The starting design is an antibody Fv directed at a DUF3892 domain-containing protein from Enterobacteriaceae.

Target sequence: MSTYYVYAVHYDSTHSHIEQLKVAQNGCSFIYWSRQEVVNRIYRRTDEFITAVATGNGNYERGALVIIDPVDGIYYLKTVADWTTRDNLGSLPEY

Starting design: VH: EVQLVESGGSVVQPGRALRLSCAASGITLSDLLIYWVRQAPGKGLEWLGVIYGESGLTYYADSVKGRFTISRDNSKNTLYLQMNSLRIEDTAVYYCAKEYRESLSLLYREDVWGQGTTVTVSS VL: QSVLTQPRSVSGSPGQSVTISCTGTSSDGRRFYDVSWYQQHPGKAPKFMIYDDSNRASGVPDRFSGSKSGNTASLIISGLQAEDEADYYCSSLVTSITYVFGGGTQLTVL

Here is the predicted structure of the unmutated complex.
Amino acid sequence: MSTYYVYAVHYDSTHSHIEQLKVAQNGCSFIYWSRQEVVNRIYRRTDEFITAVATGNGNYERGALVIIDPVDGIYYLKTVADWTTRDNLGSLPEY
Amino acid sequence: EVQLVESGGSVVQPGRALRLSCAASGITLSDLLIYWVRQAPGKGLEWLGVIYGESGLTYYADSVKGRFTISRDNSKNTLYLQMNSLRIEDTAVYYCAKEYRESLSLLYREDVWGQGTTVTVSS
Amino acid sequence: QSVLTQPRSVSGSPGQSVTISCTGTSSDGRRFYDVSWYQQHPGKAPKFMIYDDSNRASGVPDRFSGSKSGNTASLIISGLQAEDEADYYCSSLVTSITYVFGGGTQLTVL
Repeated sequence: MSTYYVYAVHYDSTHSHIEQLKVAQNGCSFIYWSRQEVVNRIYRRTDEFITAVATGNGNYERGALVIIDPVDGIYYLKTVADWTTRDNLGSLPEY
Repeated sequence: EVQLVESGGSVVQPGRALRLSCAASGITLSDLLIYWVRQAPGKGLEWLGVIYGESGLTYYADSVKGRFTISRDNSKNTLYLQMNSLRIEDTAVYYCAKEYRESLSLLYREDVWGQGTTVTVSS
Repeated sequence: QSVLTQPRSVSGSPGQSVTISCTGTSSDGRRFYDVSWYQQHPGKAPKFMIYDDSNRASGVPDRFSGSKSGNTASLIISGLQAEDEADYYCSSLVTSITYVFGGGTQLTVL
């Protein structure tokens, strides 16, 4: 299992679902993964994802674990299970 | 062959603390989702909480949140359950368990449970 | 809060089939996912029987099968044998890292 940090997200036009995530392993180049790719990796336990919280001056600290919250047959990406029908990784930068 | 062995169960008075251990062999704990489950005498299984992945982040059931703490020592390949402010209703057999889900690099998909360790809280 | 409800007990005769149900209810509207089944003989740890609703764990006989329809999962035991007398638990994924167990069903083989 590898750890990826989530630095930013790209929402769909309704701002309800994440379409893409900007991620990297520590010290590695950024990768842009689809929502479904991240969901599959969490579900299969191949990787873990943790939000990266900017502290200023280009530095980051570890945030919260990204989890799957299943609601009405859909797997939502969240840092807290809240039974809503939207993705929510907190206040990550958007692109 | 993966094994989990719980230890540290004993008889304690209400309000006291106790630490349980779960020693793993045949697998590295940091690659897995490991959780604690308990079973009170004559009762069903109750999920208590989890430590997850390389990060070691933890989640707890509401029934034990704030009183129980899960931790891990990767150098000893051992999981711990610190139980504080014990109550009579915490009397149970305590199990640690490895979830069956695995990365494609793992050869065996199996939920693995230890044999359990018994905690008795009585005055 | 998610709850899995099982019948307290079921019984059957050797050679018969029995079905143990596991029905999910949730105050937050969630559905139950990735149902597993465990067998527990007295004084023993739970044994992993079924996962992902219907897949048999390694070494589990074909007479054990699982299914799920809507919010109800079923463990079906065909060709009932005396050694099948045990307690049976369902479990479900609540989030990617949290689980819930059913209350258990005592199977008696008469």

Every structure and binding outcome here comes from computation, not experiment. Binder residues carry HC or LC for the heavy or light chain, numbered sequentially along each; unprefixed residues belong to the target.

In CDR-H2, HC Y52 lies against M1, R45 and L65, while HC S55 hydrogen-bonds to E48 and R62. CDR-H3 meets R45 through HC E99 and HC R101. CDR-L1 spans Y43, the stretch from D69 to Y75, and W83, and in CDR-L3, HC-independent backbone pairing joins LC S96 to I68. Each variant is compared with the parent sequence, the best design so far.

## Variant 1: CDR-H3 and CDR-L1

HC Y100→F, HC S103→D and LC R31→Y come together. HC Y100 has no stable contact, HC S103 rests against T46, and LC R31 against D72. The set is predicted to impair binding. LC Y31 meets D72 and G73 and forms a backbone bond with P70, but HC D103 leaves T46 and HC E54 loses its bond to T3. No single swap can be blamed.

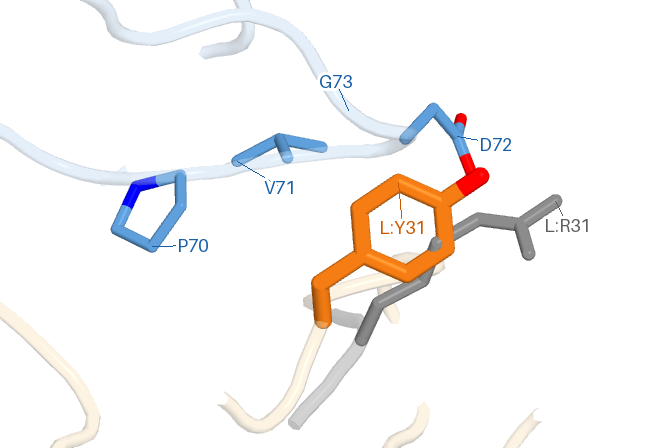
LC R31→Y beside P70, V71, D72 and G73, with the old side chain gray, the new one orange and target residues blue. The close-ups each come from a single predicted structure, whose polar contacts are dashed; some don't hold up in repeat predictions, and the text doesn't count them.

## Variant 2: leucine at HC 101

HC R101→L replaces an arginine lying against R45 despite their shared charge. Affinity is expected to fall sharply, and no reliable pose emerges. Any relief from repulsion apparently fails to replace what the arginine supplies.

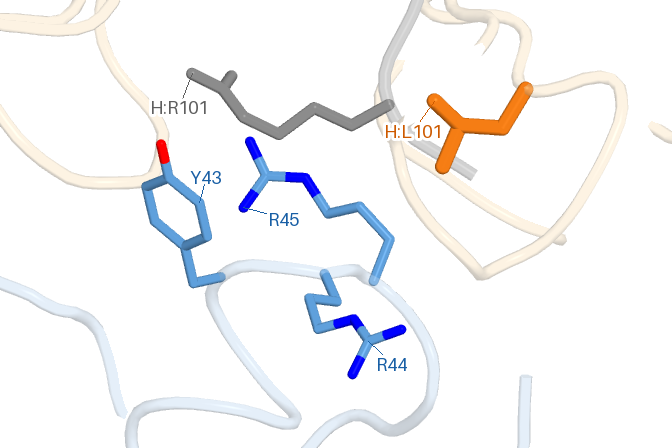
HC R101→L overlaid on the parent pose, near Y43, R44 and R45.

## Variant 3: HC 53

HC G53→R adds a long side chain where glycine only grazes M1 and E48. It is predicted to impair binding severely. The complex cannot be placed with confidence; the loop may need glycine's small size or backbone freedom.

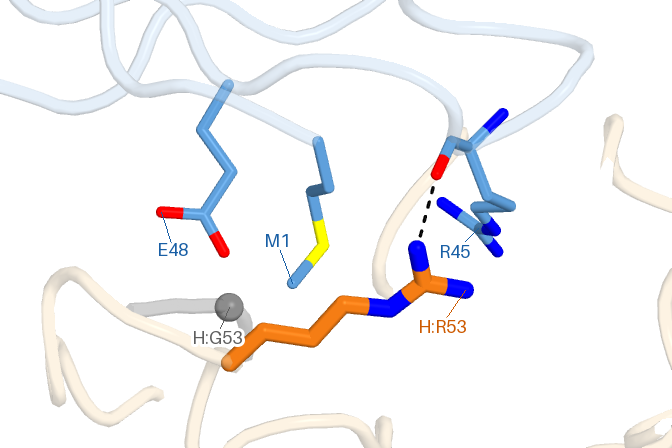
HC G53→R with M1, R45 and E48.

## Variant 4: isoleucine at HC 101

HC R101→I again replaces the arginine alongside R45. A large reduction in affinity is expected, with no dependable pose. Two aliphatic replacements now suggest that arginine's reach or polar tip matters.

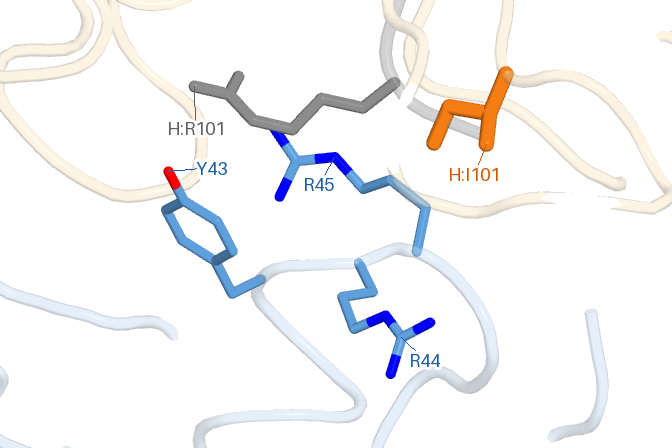
HC R101→I overlaid on the parent pose, beside Y43, R44 and R45.

## Variant 5: three aromatics

The swaps are HC L33→W, HC E102→Y and LC D52→W. Both old heavy-chain residues brush R45, HC E102 also brushes R44, and LC D52 just reaches Y43. Binding is predicted to be badly impaired. The pose is uncertain, so crowding by the rings is only a plausible explanation.

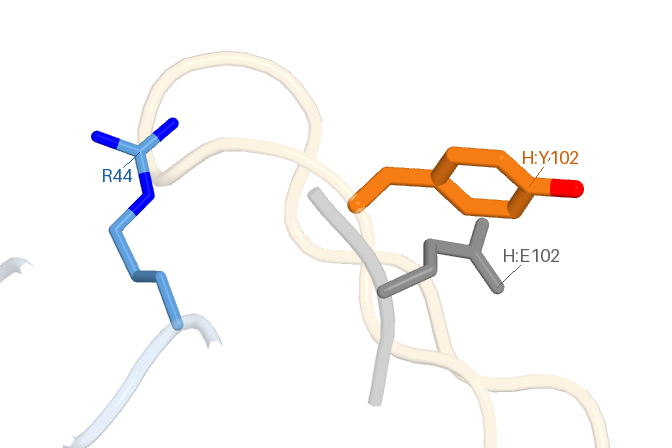
HC E102→Y overlaid on the parent pose, next to R44.

## Variant 6: glutamine at HC 52

HC Y52→Q removes the ring nestled against M1, R45 and L65. This is expected to reduce affinity greatly. No trustworthy pose results, perhaps because glutamine cannot supply the same broad packing surface.

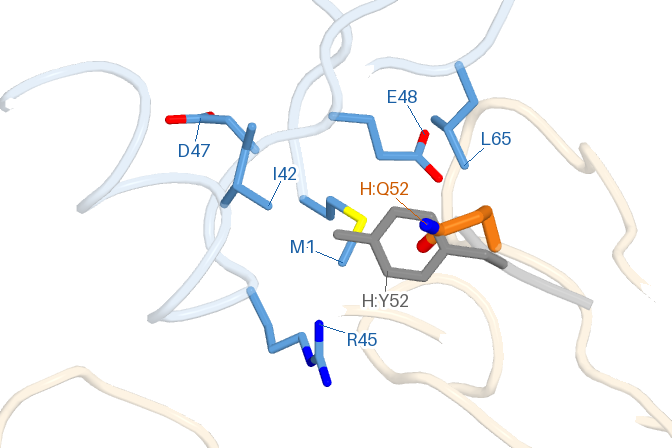
HC Y52→Q among M1, R45, E48 and L65.

## Variant 7: CDR-L1 and CDR-L3

LC G29→L and LC L93→D change residues that skim D72 and R45, respectively. LC Y33→F alters a tyrosine that contacts P70, G73 and Y75 and bonds to the G73 backbone. Together they are predicted to impair binding. LC D93 gains a salt bridge to R45, but LC F33 loses G73 and LC L29 finds no steady partner. These and nearby losses may outweigh the new bridge.

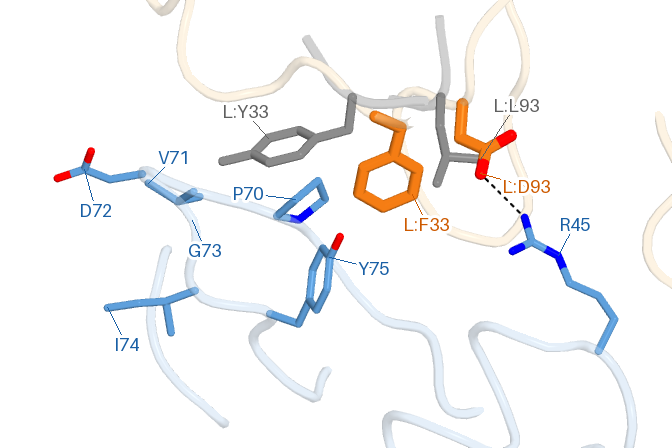
LC Y33→F and LC L93→D with R45, P70, G73 and Y75.

## Variant 8: HC 33, HC 103 and LC 34

This variant combines HC L33→I, HC S103→D and LC D34→G. HC L33 brushes R45, HC S103 contacts T46, and LC D34 hydrogen-bonds to Y43. The combination is predicted to improve binding and becomes the parent sequence.

HC I33 settles against M1 and R45, while HC D103 only grazes R44. LC G34 scarcely reaches Y43, whose hydrogen bond passes to LC D52, and HC R101 bonds to the R45 backbone. A closer fit from Y43 to R45 may explain the gain, though the credit belongs to the set.

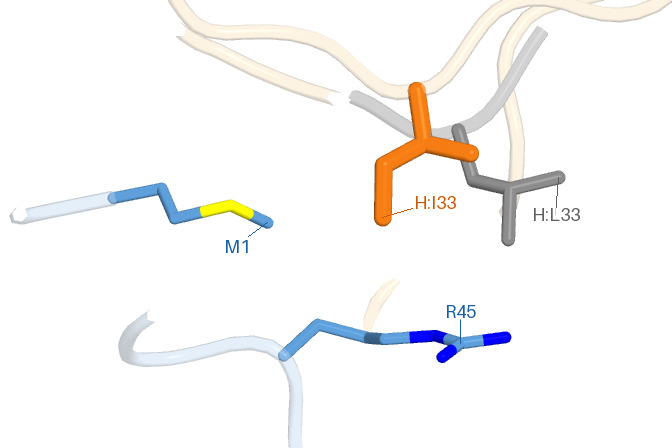
HC L33→I beside M1 and R45.

## Variant 9: LC 31, 93 and 99

LC R31→Y, LC L93→S and LC Y99→F are combined. In the new parent sequence, LC R31 forms a salt bridge with D69, bonds to the D82 backbone and leans on W83. LC L93 skims R45, and LC Y99 hydrogen-bonds to it. Affinity is expected to drop steeply. There is no reliable pose, but removing polar contacts at two sites is a likely cause.

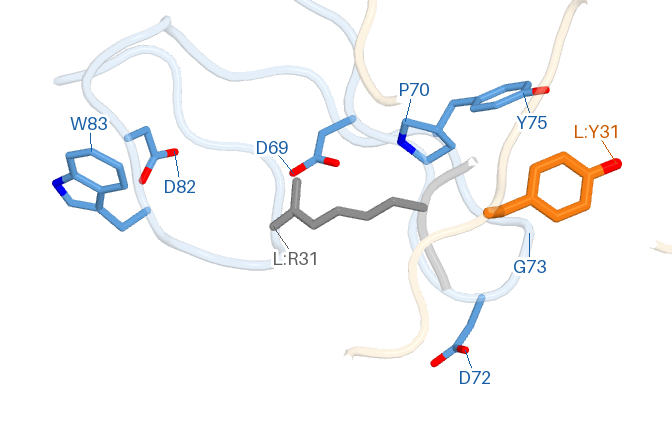
LC R31→Y with D69, D82, W83 and neighbouring target residues.

## Variant 10: phenylalanine at HC 52

HC Y52→F removes the hydroxyl from a ring now touching M1, E48 and L65. The swap is predicted to impair binding strongly. Phenylalanine keeps E48 and L65 but loses M1. The hydroxyl seems important, although this modest contact change does not explain so large a penalty.

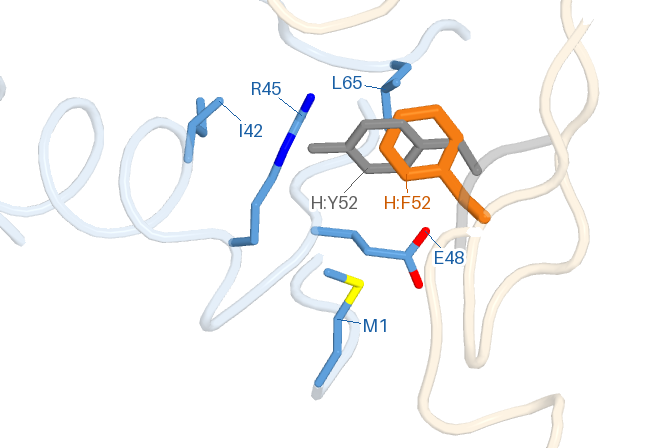
HC Y52→F among M1, R45, E48 and L65.

## Variant 11: LC 31

LC R31→Y alone replaces the arginine engaging D69, D82 and W83. Reduced affinity is expected. Tyrosine lies against D72 and G73 instead, which probably compensates poorly for the lost salt bridge and hydrogen bond on this acidic surface.

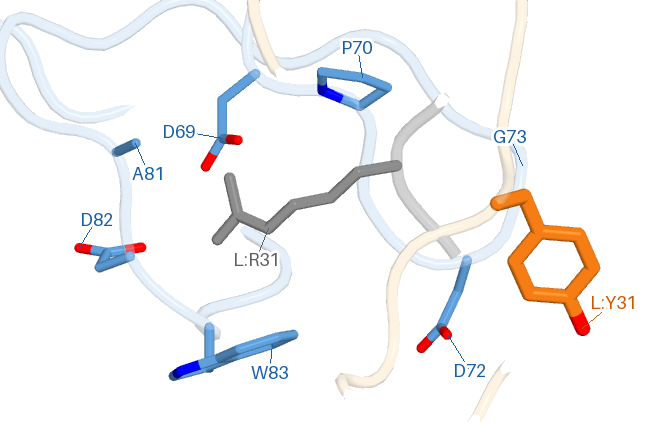
LC R31→Y with D69, D72, G73, D82 and W83.

## Variant 12: two prolines and a tyrosine

HC E99→P and HC L107→P join LC R31→Y. HC E99 forms a salt bridge with R45, HC L107 has no stable contact, and LC R31 holds D69, D82 and W83. The trio is predicted to impair binding. HC P99 rests against R45, while LC Y31 moves to P70, V71 and D72. The tyrosine, unfavourable alone, probably contributes; the prolines' effects cannot be separated here.

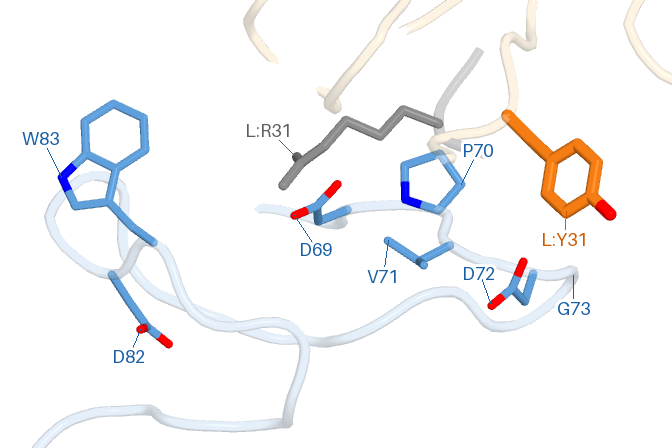
LC R31→Y near D69, P70, V71, D72 and W83.

## Variant 13: HC 33, HC 103 and LC 32

HC I33→L and HC D103→S restore starting residues, alongside LC F32→V. HC I33 contacts M1 and R45, HC D103 grazes R44, and LC F32 has no steady partner. This is expected to reduce affinity. Leucine only brushes R45, and HC R101 loses its bond to that residue's backbone. Isoleucine's branching may fit better, but its effect is not isolated.

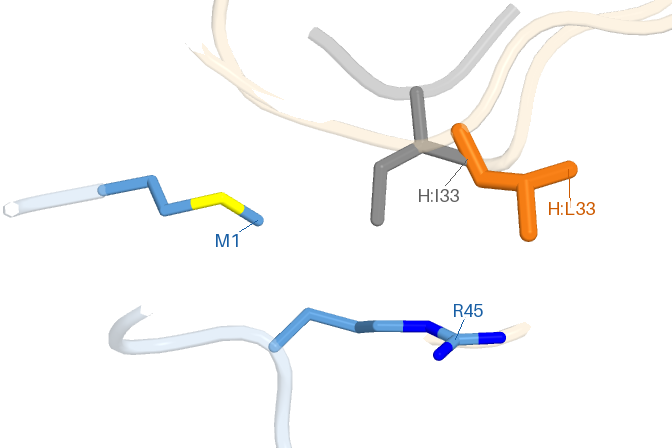
HC I33→L beside M1 and R45.

## Variant 14: HC 99

HC E99→P alone replaces the glutamate paired with R45. It is predicted to improve binding greatly and is carried into the parent sequence.

Proline itself hardly contacts R45, but the neighbouring HC Y100 backbone now hydrogen-bonds to it, while the bonds from HC R101 and LC S96 to R45 disappear. HC L57 also gains I50 and R62. Proline restricts backbone motion, so it may hold CDR-H3 in a shape worth more than the salt bridge. Its companions in variant 12 evidently mask this benefit.

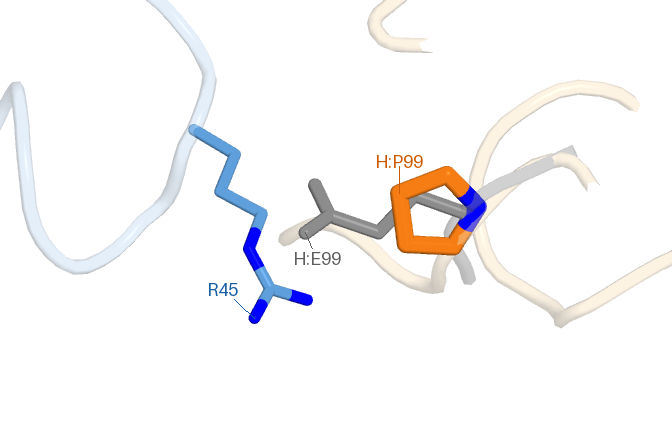
HC E99→P next to R45.

## Variant 15: LC 34

LC G34→E puts an acid where glycine lightly touches Y43. A large loss of affinity is expected. Glutamate finds no stable partner, the pose shifts, and LC R30 loses its salt bridge and other contacts with D72. The added bulk or charge may disturb how the light chain sits.

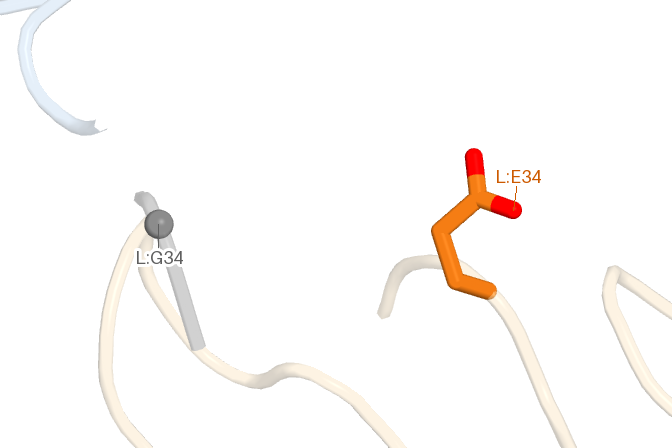
LC G34→E with the old binder overlaid on the new pose and no target residue close enough to draw.

## Variant 16: CDR-H2 and CDR-L3

The swaps are HC Y52→Q, HC S55→D and LC L93→R. HC Y52 now contacts L65, HC S55 bonds to E48 and R62, and LC L93 skims R45. They are predicted to impair binding severely, leaving the pose unresolved. Glutamine was already costly alone, and the others may bring like charges near E48 and R45.

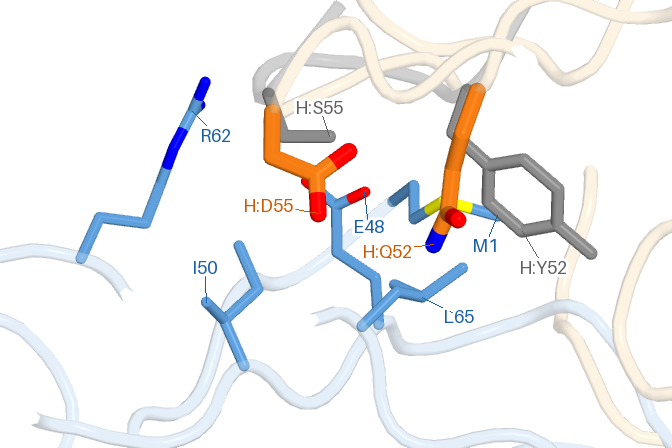
HC S55→D and HC Y52→Q overlaid on the parent pose, near M1, E48, R62 and L65.

## Variant 17: HC 54, HC 100 and LC 96

HC E54→N, HC Y100→W and LC S96→Y change residues that hydrogen-bond to T3, R45 and I68, respectively. Affinity is expected to be much reduced. HC N54 bonds to M1 and E48, HC W100 stays against R45, and LC Y96 bonds to the I42 backbone. The original bonds vanish, as does the hold of LC R30 on D72, and the replacements seem a poor trade.

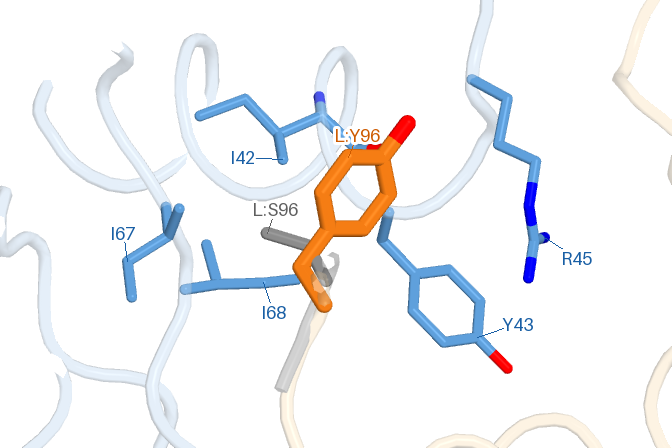
LC S96→Y among I42, Y43, R45, I67 and I68.

## Variant 18: CDR-H2 and CDR-L1

HC Y52→H, HC S55→K and LC S27→T replace the ring against L65, the serine bonded to E48 and R62, and the serine against W83. The prediction is strongly impaired binding. HC H52 bonds to E48 and HC K55 to Y5, but the serine's hydrogen bonds are gone, LC T27 leaves W83, and HC L57 leaves R62. Disrupting the CDR-H2 network may be the main cost.

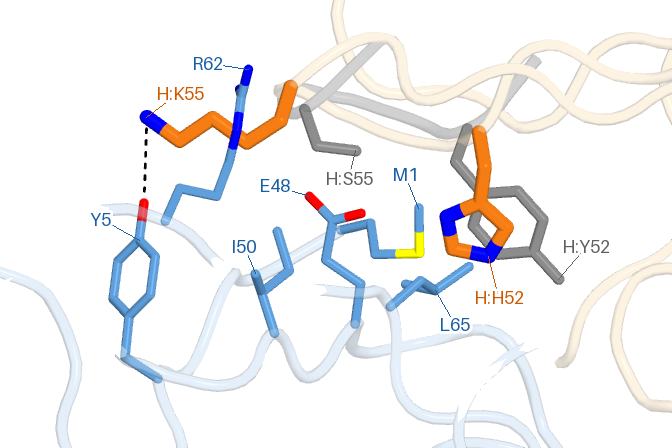
HC S55→K and HC Y52→H with Y5, E48, I50, R62 and L65.

## The final design and what the target wants

Variant 14 is the best overall and is expected to enhance affinity greatly over the start. It carries HC L33→I, HC E99→P, HC S103→D and LC D34→G.

Final design: VH: EVQLVESGGSVVQPGRALRLSCAASGITLSDLIIYWVRQAPGKGLEWLGVIYGESGLTYYADSVKGRFTISRDNSKNTLYLQMNSLRIEDTAVYYCAKPYREDLSLLYREDVWGQGTTVTVSS VL: QSVLTQPRSVSGSPGQSVTISCTGTSSDGRRFYGVSWYQQHPGKAPKFMIYDDSNRASGVPDRFSGSKSGNTASLIISGLQAEDEADYYCSSLVTSITYVFGGGTQLTVL

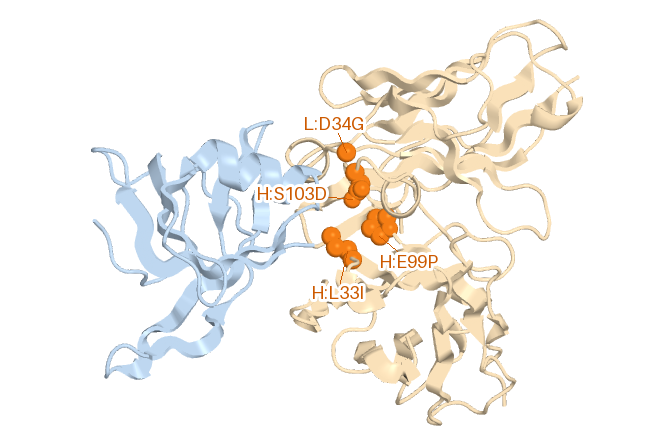
The final complex, with the target pale blue, the binder pale orange and side chains that differ from the start as orange spheres.

The predictions favour surrounding R45 with close packing and hydrogen bonds, from HC I33, HC Y100, HC R101 and LC Y99, with proline preferred to a salt-bridging glutamate at HC 99. Around E48, R62 and L65, they favour tyrosine at HC 52, where even phenylalanine is costly, and glycine over arginine at HC 53. The acidic patch at D69 and D72 pairs with LC R31 and LC R30, while glycine at LC 34 accompanies a bond from LC D52 to Y43.

Small hydrogen-bonding serines at HC 55 and LC 96 also appear worth keeping, although, like HC I33 and HC D103, they are tested only in combinations. The predictions argue against aliphatic replacements at HC 101, tyrosine at LC 31, glutamate at LC 34, and adding several large rings at once around Y43 to R45.